# A minibinder against Burkholderiales photoactive yellow protein

Target sequence: MQANTKATFMDFTMLATITTAKNETVGGLLGVLEAMTDAELDALPFGVIQFSEQFLVQRYNRCEALNTGLNAERVIGRHVFTQLAQCMNNFMVAQRFEDAIATNTPLDAAIDYVLTWRMRPTPVLLRILWSPHASRSGFLVLHRIS

Starting binder: EITKVKVDREINGVHFEGMMGIRKPNEYLILFQFKAGDIEGFVFLALKAEEVESMSEDEIIELGEKEAREELKKIR

Folding the sequences together gives this model.
Amino acid sequence: MQANTKATFMDFTMLATITTAKNETVGGLLGVLEAMTDAELDALPFGVIQFSEQFLVQRYNRCEALNTGLNAERVIGRHVFTQLAQCMNNFMVAQRFEDAIATNTPLDAAIDYVLTWRMRPTPVLLRILWSPHASRSGFLVLHRIS
Amino acid sequence: EITKVKVDREINGVHFEGMMGIRKPNEYLILFQFKAGDIEGFVFLALKAEEVESMSEDEIIELGEKEAREELKKIR
Repeated sequence: MQANTKATFMDFTMLATITTAKNETVGGLLGVLEAMTDAELDALPFGVIQFSEQFLVQRYNRCEALNTGLNAERVIGRHVFTQLAQCMNNFMVAQRFEDAIATNTPLDAAIDYVLTWRMRPTPVLLRILWSPHASRSGFLVLHRIS
Repeated sequence: EITKVKVDREINGVHFEGMMGIRKPNEYLILFQFKAGDIEGFVFLALKAEEVESMSEDEIIELGEKEAREELKKIR
């Protein structure tokens, strides 16, 4: 009921990696995020959650920690969809990662979504990323509309 | 290693609100925050250090505008 019921395209975040003017191909947004240090992820103005193929949190940046009130160090190793972001444990988000992994196909999608953390509906622009050709980590990128 | 600059520039209908630079050994990763009408977004540029040395801030922002417009073309 609260998952992505927005009727219009008002605000959405496009996260893109741009090839340098000289000729470098950077491996898309996924590649940029994978190459970032923890400090660099913490400087981003949007939330980032990285998790393993087993859906266990590997990295949880400062923006996301501030918005959820969770301690990033204590969430490492927890299941991203059953222990942290249960509102995304559905076929709009979690199932798409499961399907991408099972079929070994890349996932890069942008979704207008409503988080229901602590019973507070919070509209976000959600970017979901996974690739068989990279670290095989999943990424949730959360831009909160304010 | 990480720098943030407030930007208030408009180029061809794209308004840039912020720029964040991340200095890496051989490249500069630059994140632009932008708005275009009702759309908000972010654009990353990855530039080699030698390219950045030869570019003005205005030239870097113009690259950001170009890439933001390419992303906007993907939206319907």

The site on photoactive yellow protein includes an extended stretch from Asp11 to Ala21, a hydrophobic patch (Leu29, Val32, Met36, Leu44, Pro45, Phe46), and nearby Glu40, Ala43 and His143. The 76-residue binder meets it mainly with its strands. All structures and outcomes here are computed, with nothing measured. Each variant is compared with the working design, the best so far, and substitutions always refer to the binder.

## Strand 5 and its surroundings

Provided K24Y, E40V and L45Y are present, the binder's predicted hold loosens sharply. Binder Lys24 originally forms a salt bridge with target Glu40 and a hydrogen bond to the backbone of Ala35, while the other two positions only graze the target. Losing the charge pair may matter, but the variant has no reliable pose to inspect.

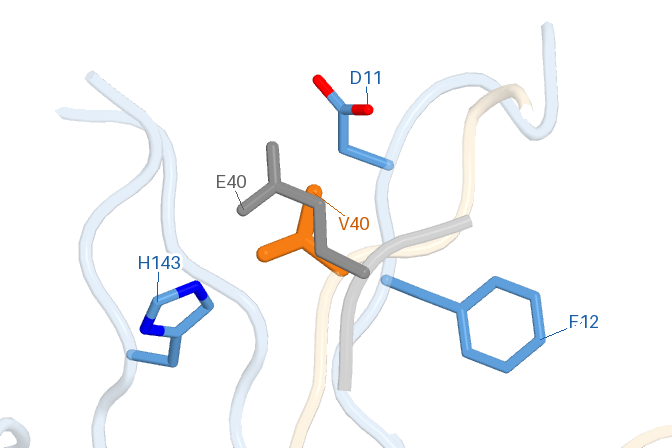
E40V overlaid on the earlier pose near target Asp11, Phe12 and His143, with the old side chain gray, the new one orange and the target blue. In every panel, a dashed line is a polar contact in that particular model; a bond that most other predictions lack is treated as absent in the text.

Should F42I and E67Y be made, recognition is expected to deteriorate. Binder Phe42 rests against target Leu15, Pro45, Phe46 and His143 and shares a backbone hydrogen bond with Met14. Isoleucine keeps only Phe46, suggesting that it covers this surface less well than a ring. Binder Tyr67 finds no lasting partner, though Gln33 now reaches target Pro45.

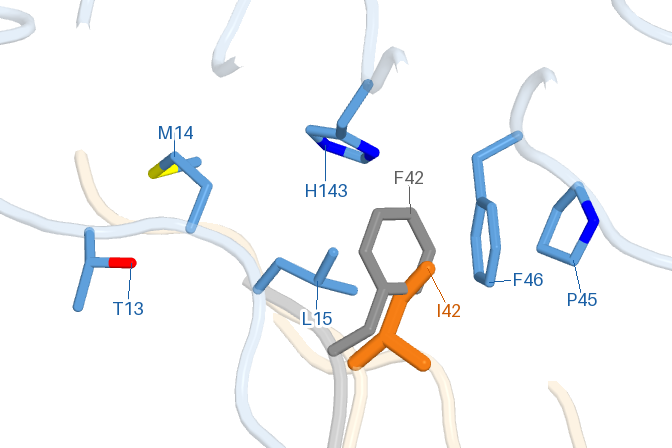
F42I beside target Met14, Leu15, Pro45, Phe46 and His143.

The model suggests that L29K with E71K leaves affinity far lower than before. Binder Leu29 lies at the edge of target Val32, and binder Glu71 rests against target Met14. A charge beside the hydrophobic patch could be costly, as could the charge reversal at 71, but no dependable complex emerges to distinguish them.

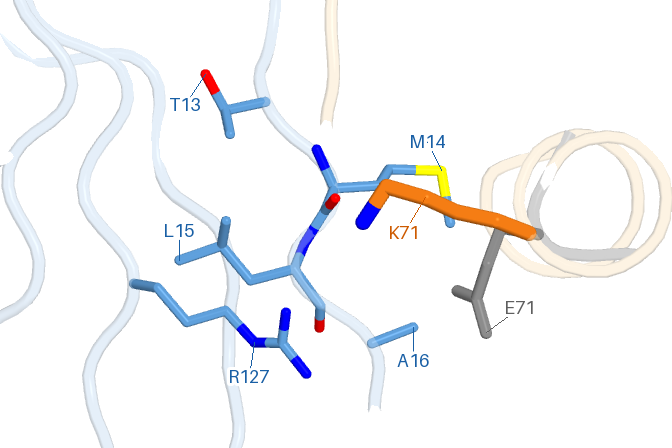
E71K overlaid on the earlier pose near target Met14, Leu15 and Arg127.

For V5F, G41T and E62K, the predicted outcome is a loss of affinity. Binder Gly41 skims target Phe12 to Met14, whereas threonine meets Leu125 in a repositioned complex, where binder Leu31 also reaches target Phe46. Positions 5 and 62 stay off the target. Adding a side chain at 41 may force the move.

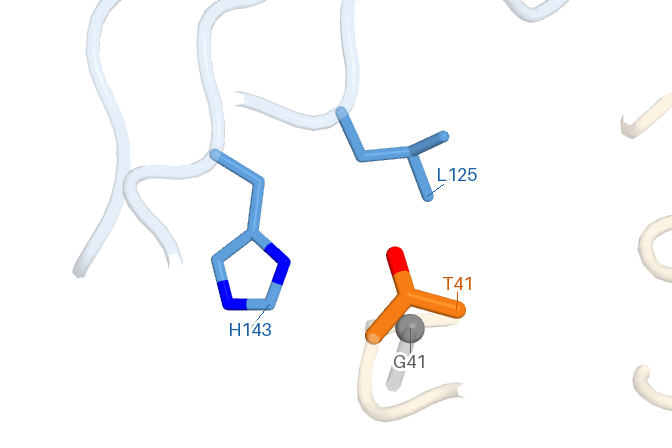
G41T near target Leu125 and His143, with the old binder overlaid on the new pose.

F42W with E51Q is worth a look because it is predicted to impair binding. Tryptophan keeps target Pro45, Phe46 and His143 but gives up Met14 and Leu15, while binder Gln51 loses the glutamate's contact with target Lys22. Either the larger ring or the missing negative charge could be responsible.

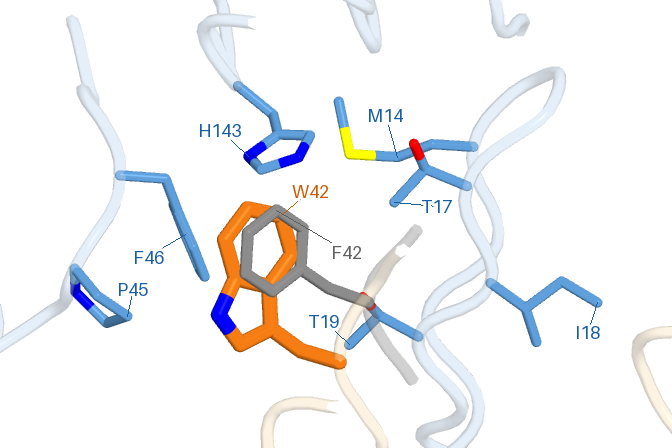
F42W among target Met14, Pro45, Phe46 and His143.

Per the model, F44D, A46T and L47W appear to compromise binding severely, leaving no credible pose. Binder Phe44 sits among target Leu29, Val32, Met36, Leu44 and Phe46, whereas positions 46 and 47 make only glancing contact. Burying a charged aspartate in that hydrophobic patch is the likeliest problem.

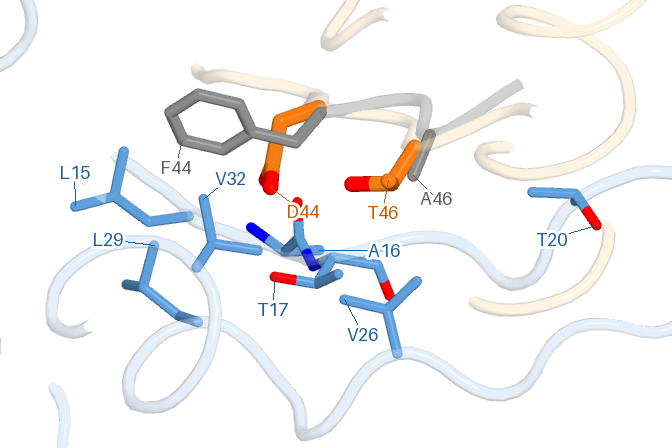
F44D and A46T overlaid on the earlier pose near target Thr17, Val26, Leu29 and Val32.

Provided E1T, L45F and E51Q are present, the modelled hold loosens. The binder settles differently, losing the faint contact of position 45 with target Ile18 and that of position 51 with target Lys22. Position 1 stays clear. E51Q again accompanies a loss, though again it is not tested alone.

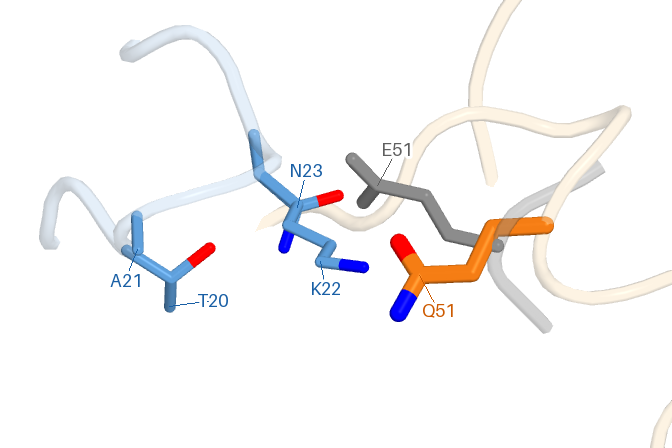
E51Q near target Thr20, Ala21, Lys22 and Asn23.

Should K24V, F42N and F44Y be made, predicted recognition deteriorates drastically, and the binder cannot be placed with confidence. The variant removes the salt bridge to target Glu40 and the ring at binder position 42, and brings a hydroxyl to the hydrophobic patch. Any of these could contribute.

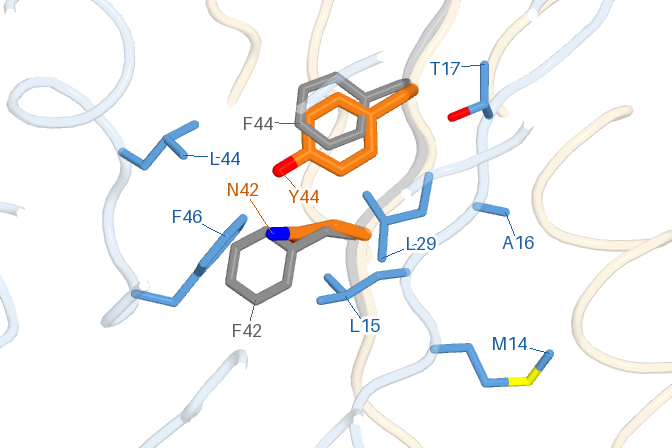
F44Y and F42N overlaid on the earlier pose near target Met14, Leu29, Leu44 and Phe46.

The model suggests that K4F, F44W and E71S leave affinity much lower, with no trustworthy pose. Phenylalanine cannot supply binder Lys4's hydrogen bond to the backbone of target Ala43, and serine may be too short to reach target Met14. Tryptophan might also overfill the space that binder Phe44 occupies.

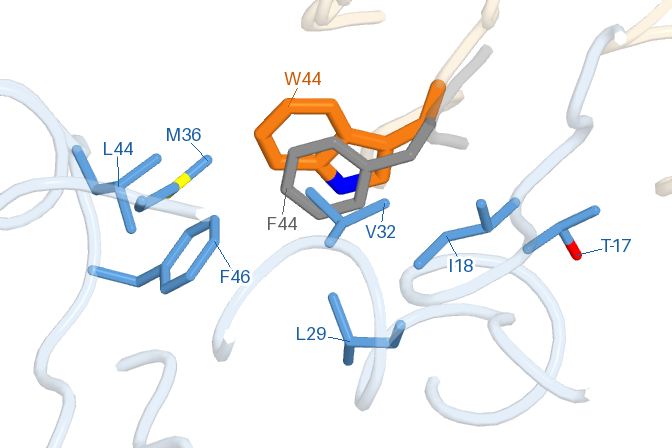
F44W among target Leu29, Val32, Met36, Leu44 and Phe46.

For F42M with V43P, the prediction is a large loss of affinity and an unresolved binding position. Methionine removes the ring facing target Pro45 and Phe46. Binder Val43 has no lasting target contact, but proline lacks a backbone NH and could distort the strand carrying both interface phenylalanines.

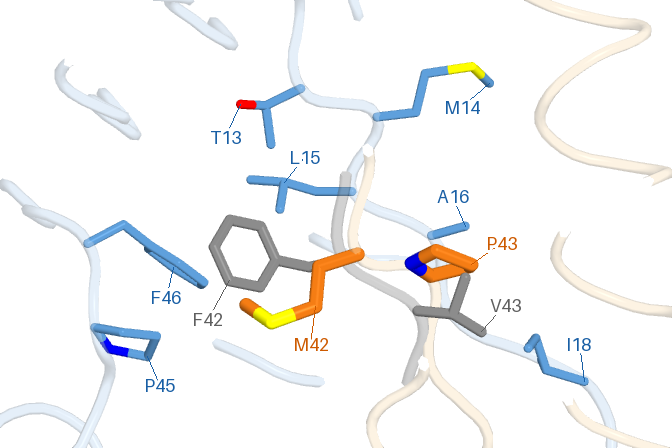
F42M and V43P overlaid on the earlier pose near target Met14, Leu15, Pro45 and Phe46.

F42Y with V43L merits a look because it improves predicted binding. Tyrosine keeps target Pro45, Phe46 and His143 and adds a hydrogen bond to His143. It rests against Met14, although the backbone bond there and the Leu15 contact disappear. Binder Leu43 brushes target Leu15 and Thr17. A similar ring with a polar tip plausibly suits the histidine, but leucine may share the credit. Both substitutions enter the working design.

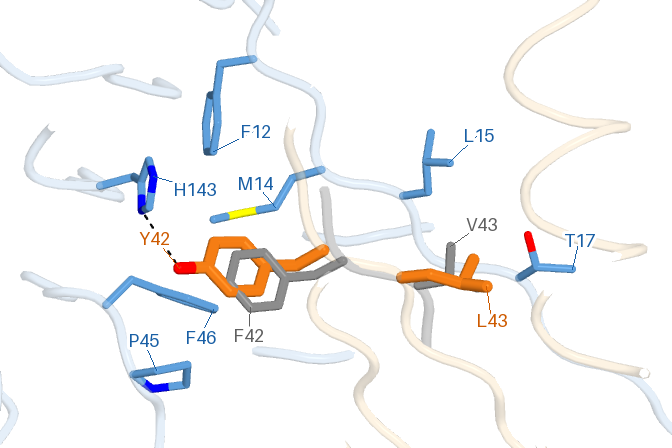
F42Y and V43L beside target Met14, Leu15, Thr17, Pro45, Phe46 and His143.

## Strands 3 and 4

Per the model, L31Q with I75L appears to compromise binding. Binder position 31 still meets target Pro45, but a polar amide probably suits that nonpolar ring less well than leucine does. Binder Leu75 gains only a fleeting contact with target Thr13.

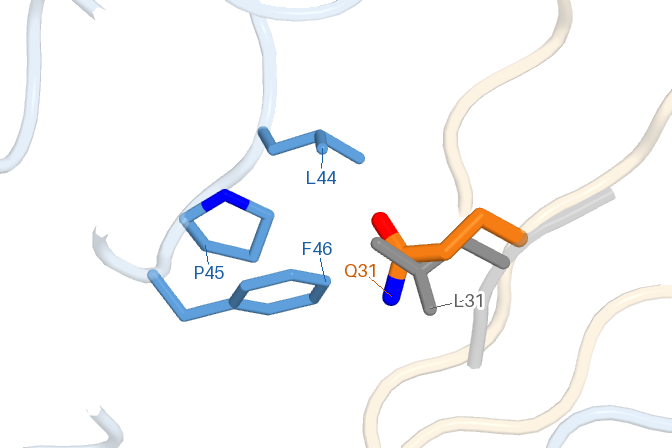
L31Q beside target Leu44, Pro45 and Phe46.

Provided G21I and E27Y are present, the predicted hold tightens. Binder Ile21 stays off the target, and Tyr27 newly grazes target Ala35. Binder Ala46 gains target Val26, while Lys4 lets go of target Ala43. These contacts explain little, though isoleucine favors strands more than glycine does and may steady the sheet. Both substitutions are kept.

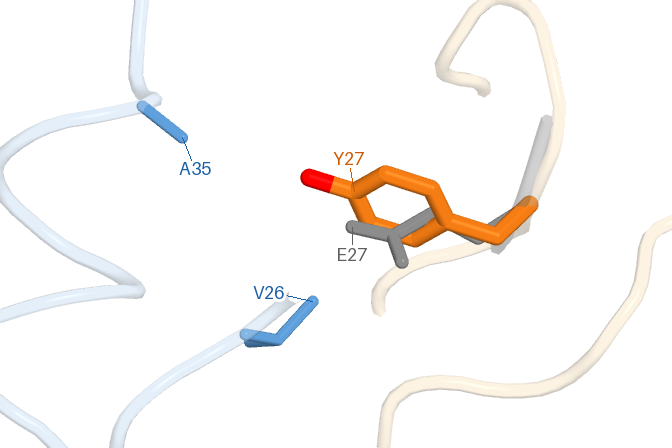
E27Y near target Val26 and Ala35.

## The margins of the interface

Should A46V and I60L be made, recognition is expected to continue essentially unaltered. Valine meets target Val26 just as alanine does, and binder position 60 remains away from the target. The extra bulk brings no evident benefit, and the working design stands.

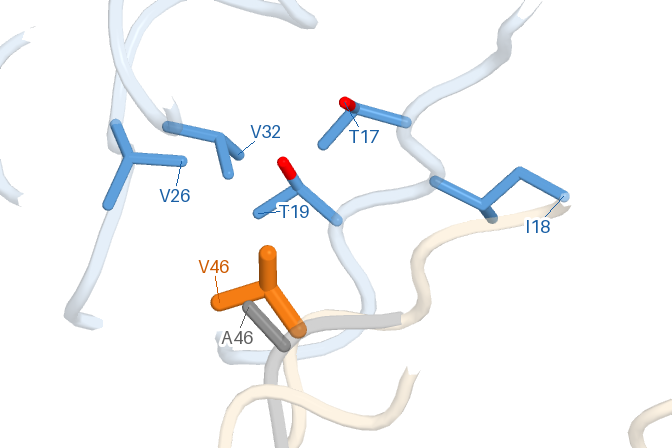
A46V near target Thr17, Ile18, Thr19, Val26 and Val32.

The model suggests that I2F, L43F and L45Q leave affinity far lower. Binder Phe2 keeps isoleucine's partners, target Glu40 and Ala43, but the complex rearranges. Binder Phe43 skims target Leu15 in place of Ala16, Gln45 lightly meets target Ala16, Thr19 and Lys22, and Lys4 regains its hydrogen bond. The contacts do not explain so large a drop.

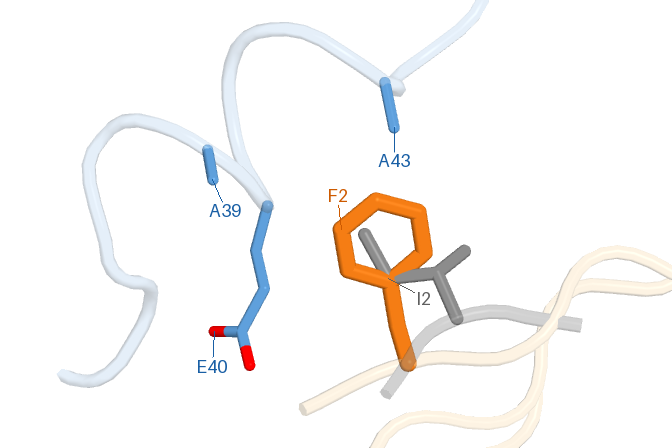
I2F beside target Ala39, Glu40 and Ala43.

For K24Y with Y27I, the predicted outcome is a loss of affinity. Binder Tyr24 hydrogen-bonds to target Glu40 but loses lysine's salt bridge and its bond to the backbone of Ala35. Binder Ile27 also leaves target Ala35, and the binder moves, returning Lys4 to target Ala43. A neutral hydroxyl may be a poor replacement for the charge pair.

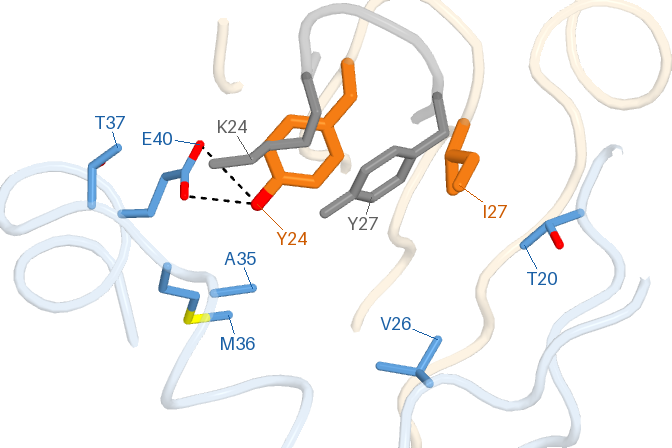
K24Y and Y27I near target Ala35, Met36 and Glu40.

## The binder's framework and the strand edge

R9K, F16V and A49S deserve a look because together they improve computed binding. None of these positions contacts the target steadily, before or after. Elsewhere, binder Ala46 trades target Val26 for a backbone hydrogen bond with Thr19, binder Lys48 meets target Ala21, and binder Lys4 bonds to target Ala43 again. The effect seems indirect, perhaps a better-seated strand edge. All three are carried forward.

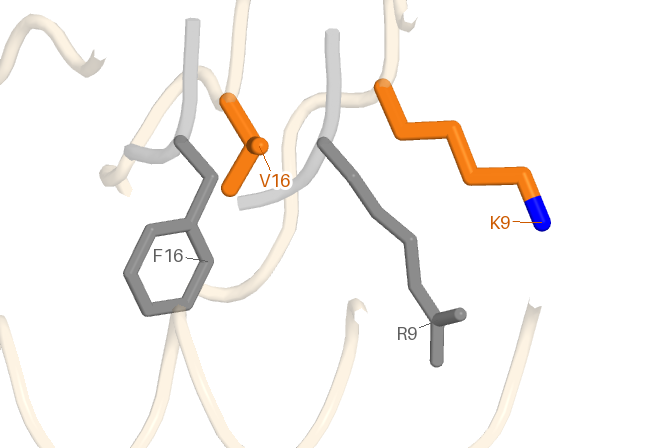
R9K and F16V, with no target residue close enough to draw.

Per the model, L29I, Q33E and A46V appear to be neutral. Binder Ile29 keeps target Val32 but loses Met36, and position 33 stays clear. Valine at 46 exchanges target Ile18 and backbone bonds with Thr19 and Thr20 for contacts with Thr17 and Val26. Binder Lys48 gains target Thr20, while Phe44 loses target Met36 and Glu71 its bond to target Thr17. Gains and losses may cancel, and the variant is not adopted.

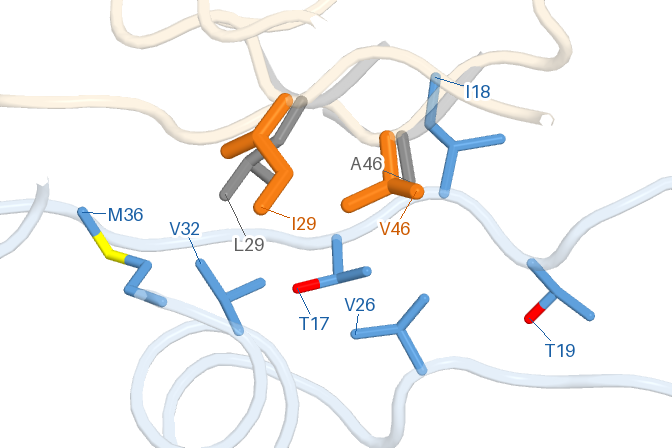
A46V and L29I near target Thr17, Ile18, Val26, Val32 and Met36.

## What the target favors

The best design carries R9K, F16V, G21I, E27Y, F42Y, V43L and A49S. It is predicted to bind far better than the start, with a confidently modelled interface.

Final binder: EITKVKVDKEINGVHVEGMMIIRKPNYYLILFQFKAGDIEGYLFLALKSEEVESMSEDEIIELGEKEAREELKKIR

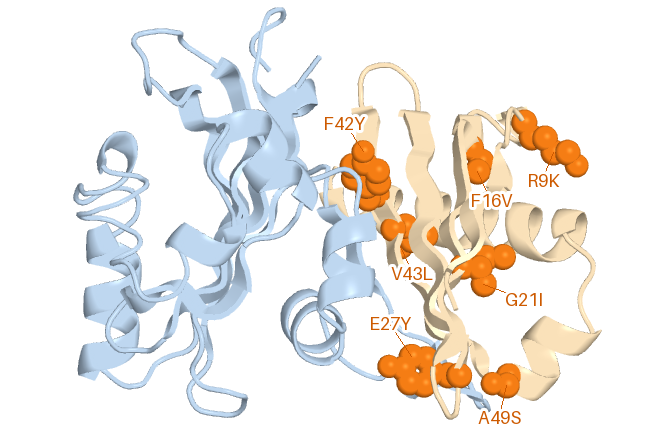
The final complex, with the target pale blue, the binder pale orange and the changed side chains as orange spheres.

The predictions favor phenylalanine at binder position 44, in the target's hydrophobic patch, and tyrosine at 42, against target Pro45, Phe46 and His143. Binder leucines 29 and 31 cover target Val32, Met36 and Pro45, while Ile2, Met20 and Ile22 lie over target Glu40 and Ala43. Lysine suits binder position 24, pairing with target Glu40, and position 4, reaching the backbone of target Ala43.

The favored strand 5 forms backbone hydrogen bonds from binder positions 44, 46 and 47 to target Thr17, Thr19 and Thr20, with alanine sufficient at 46. Positions away from the target can also matter.

The predictions argue against replacing binder Phe44 or Lys24, putting polar side chains at 29 or 31, enlarging Gly41, or introducing proline into strand 5. Each caution is an inference, since every variant combines substitutions.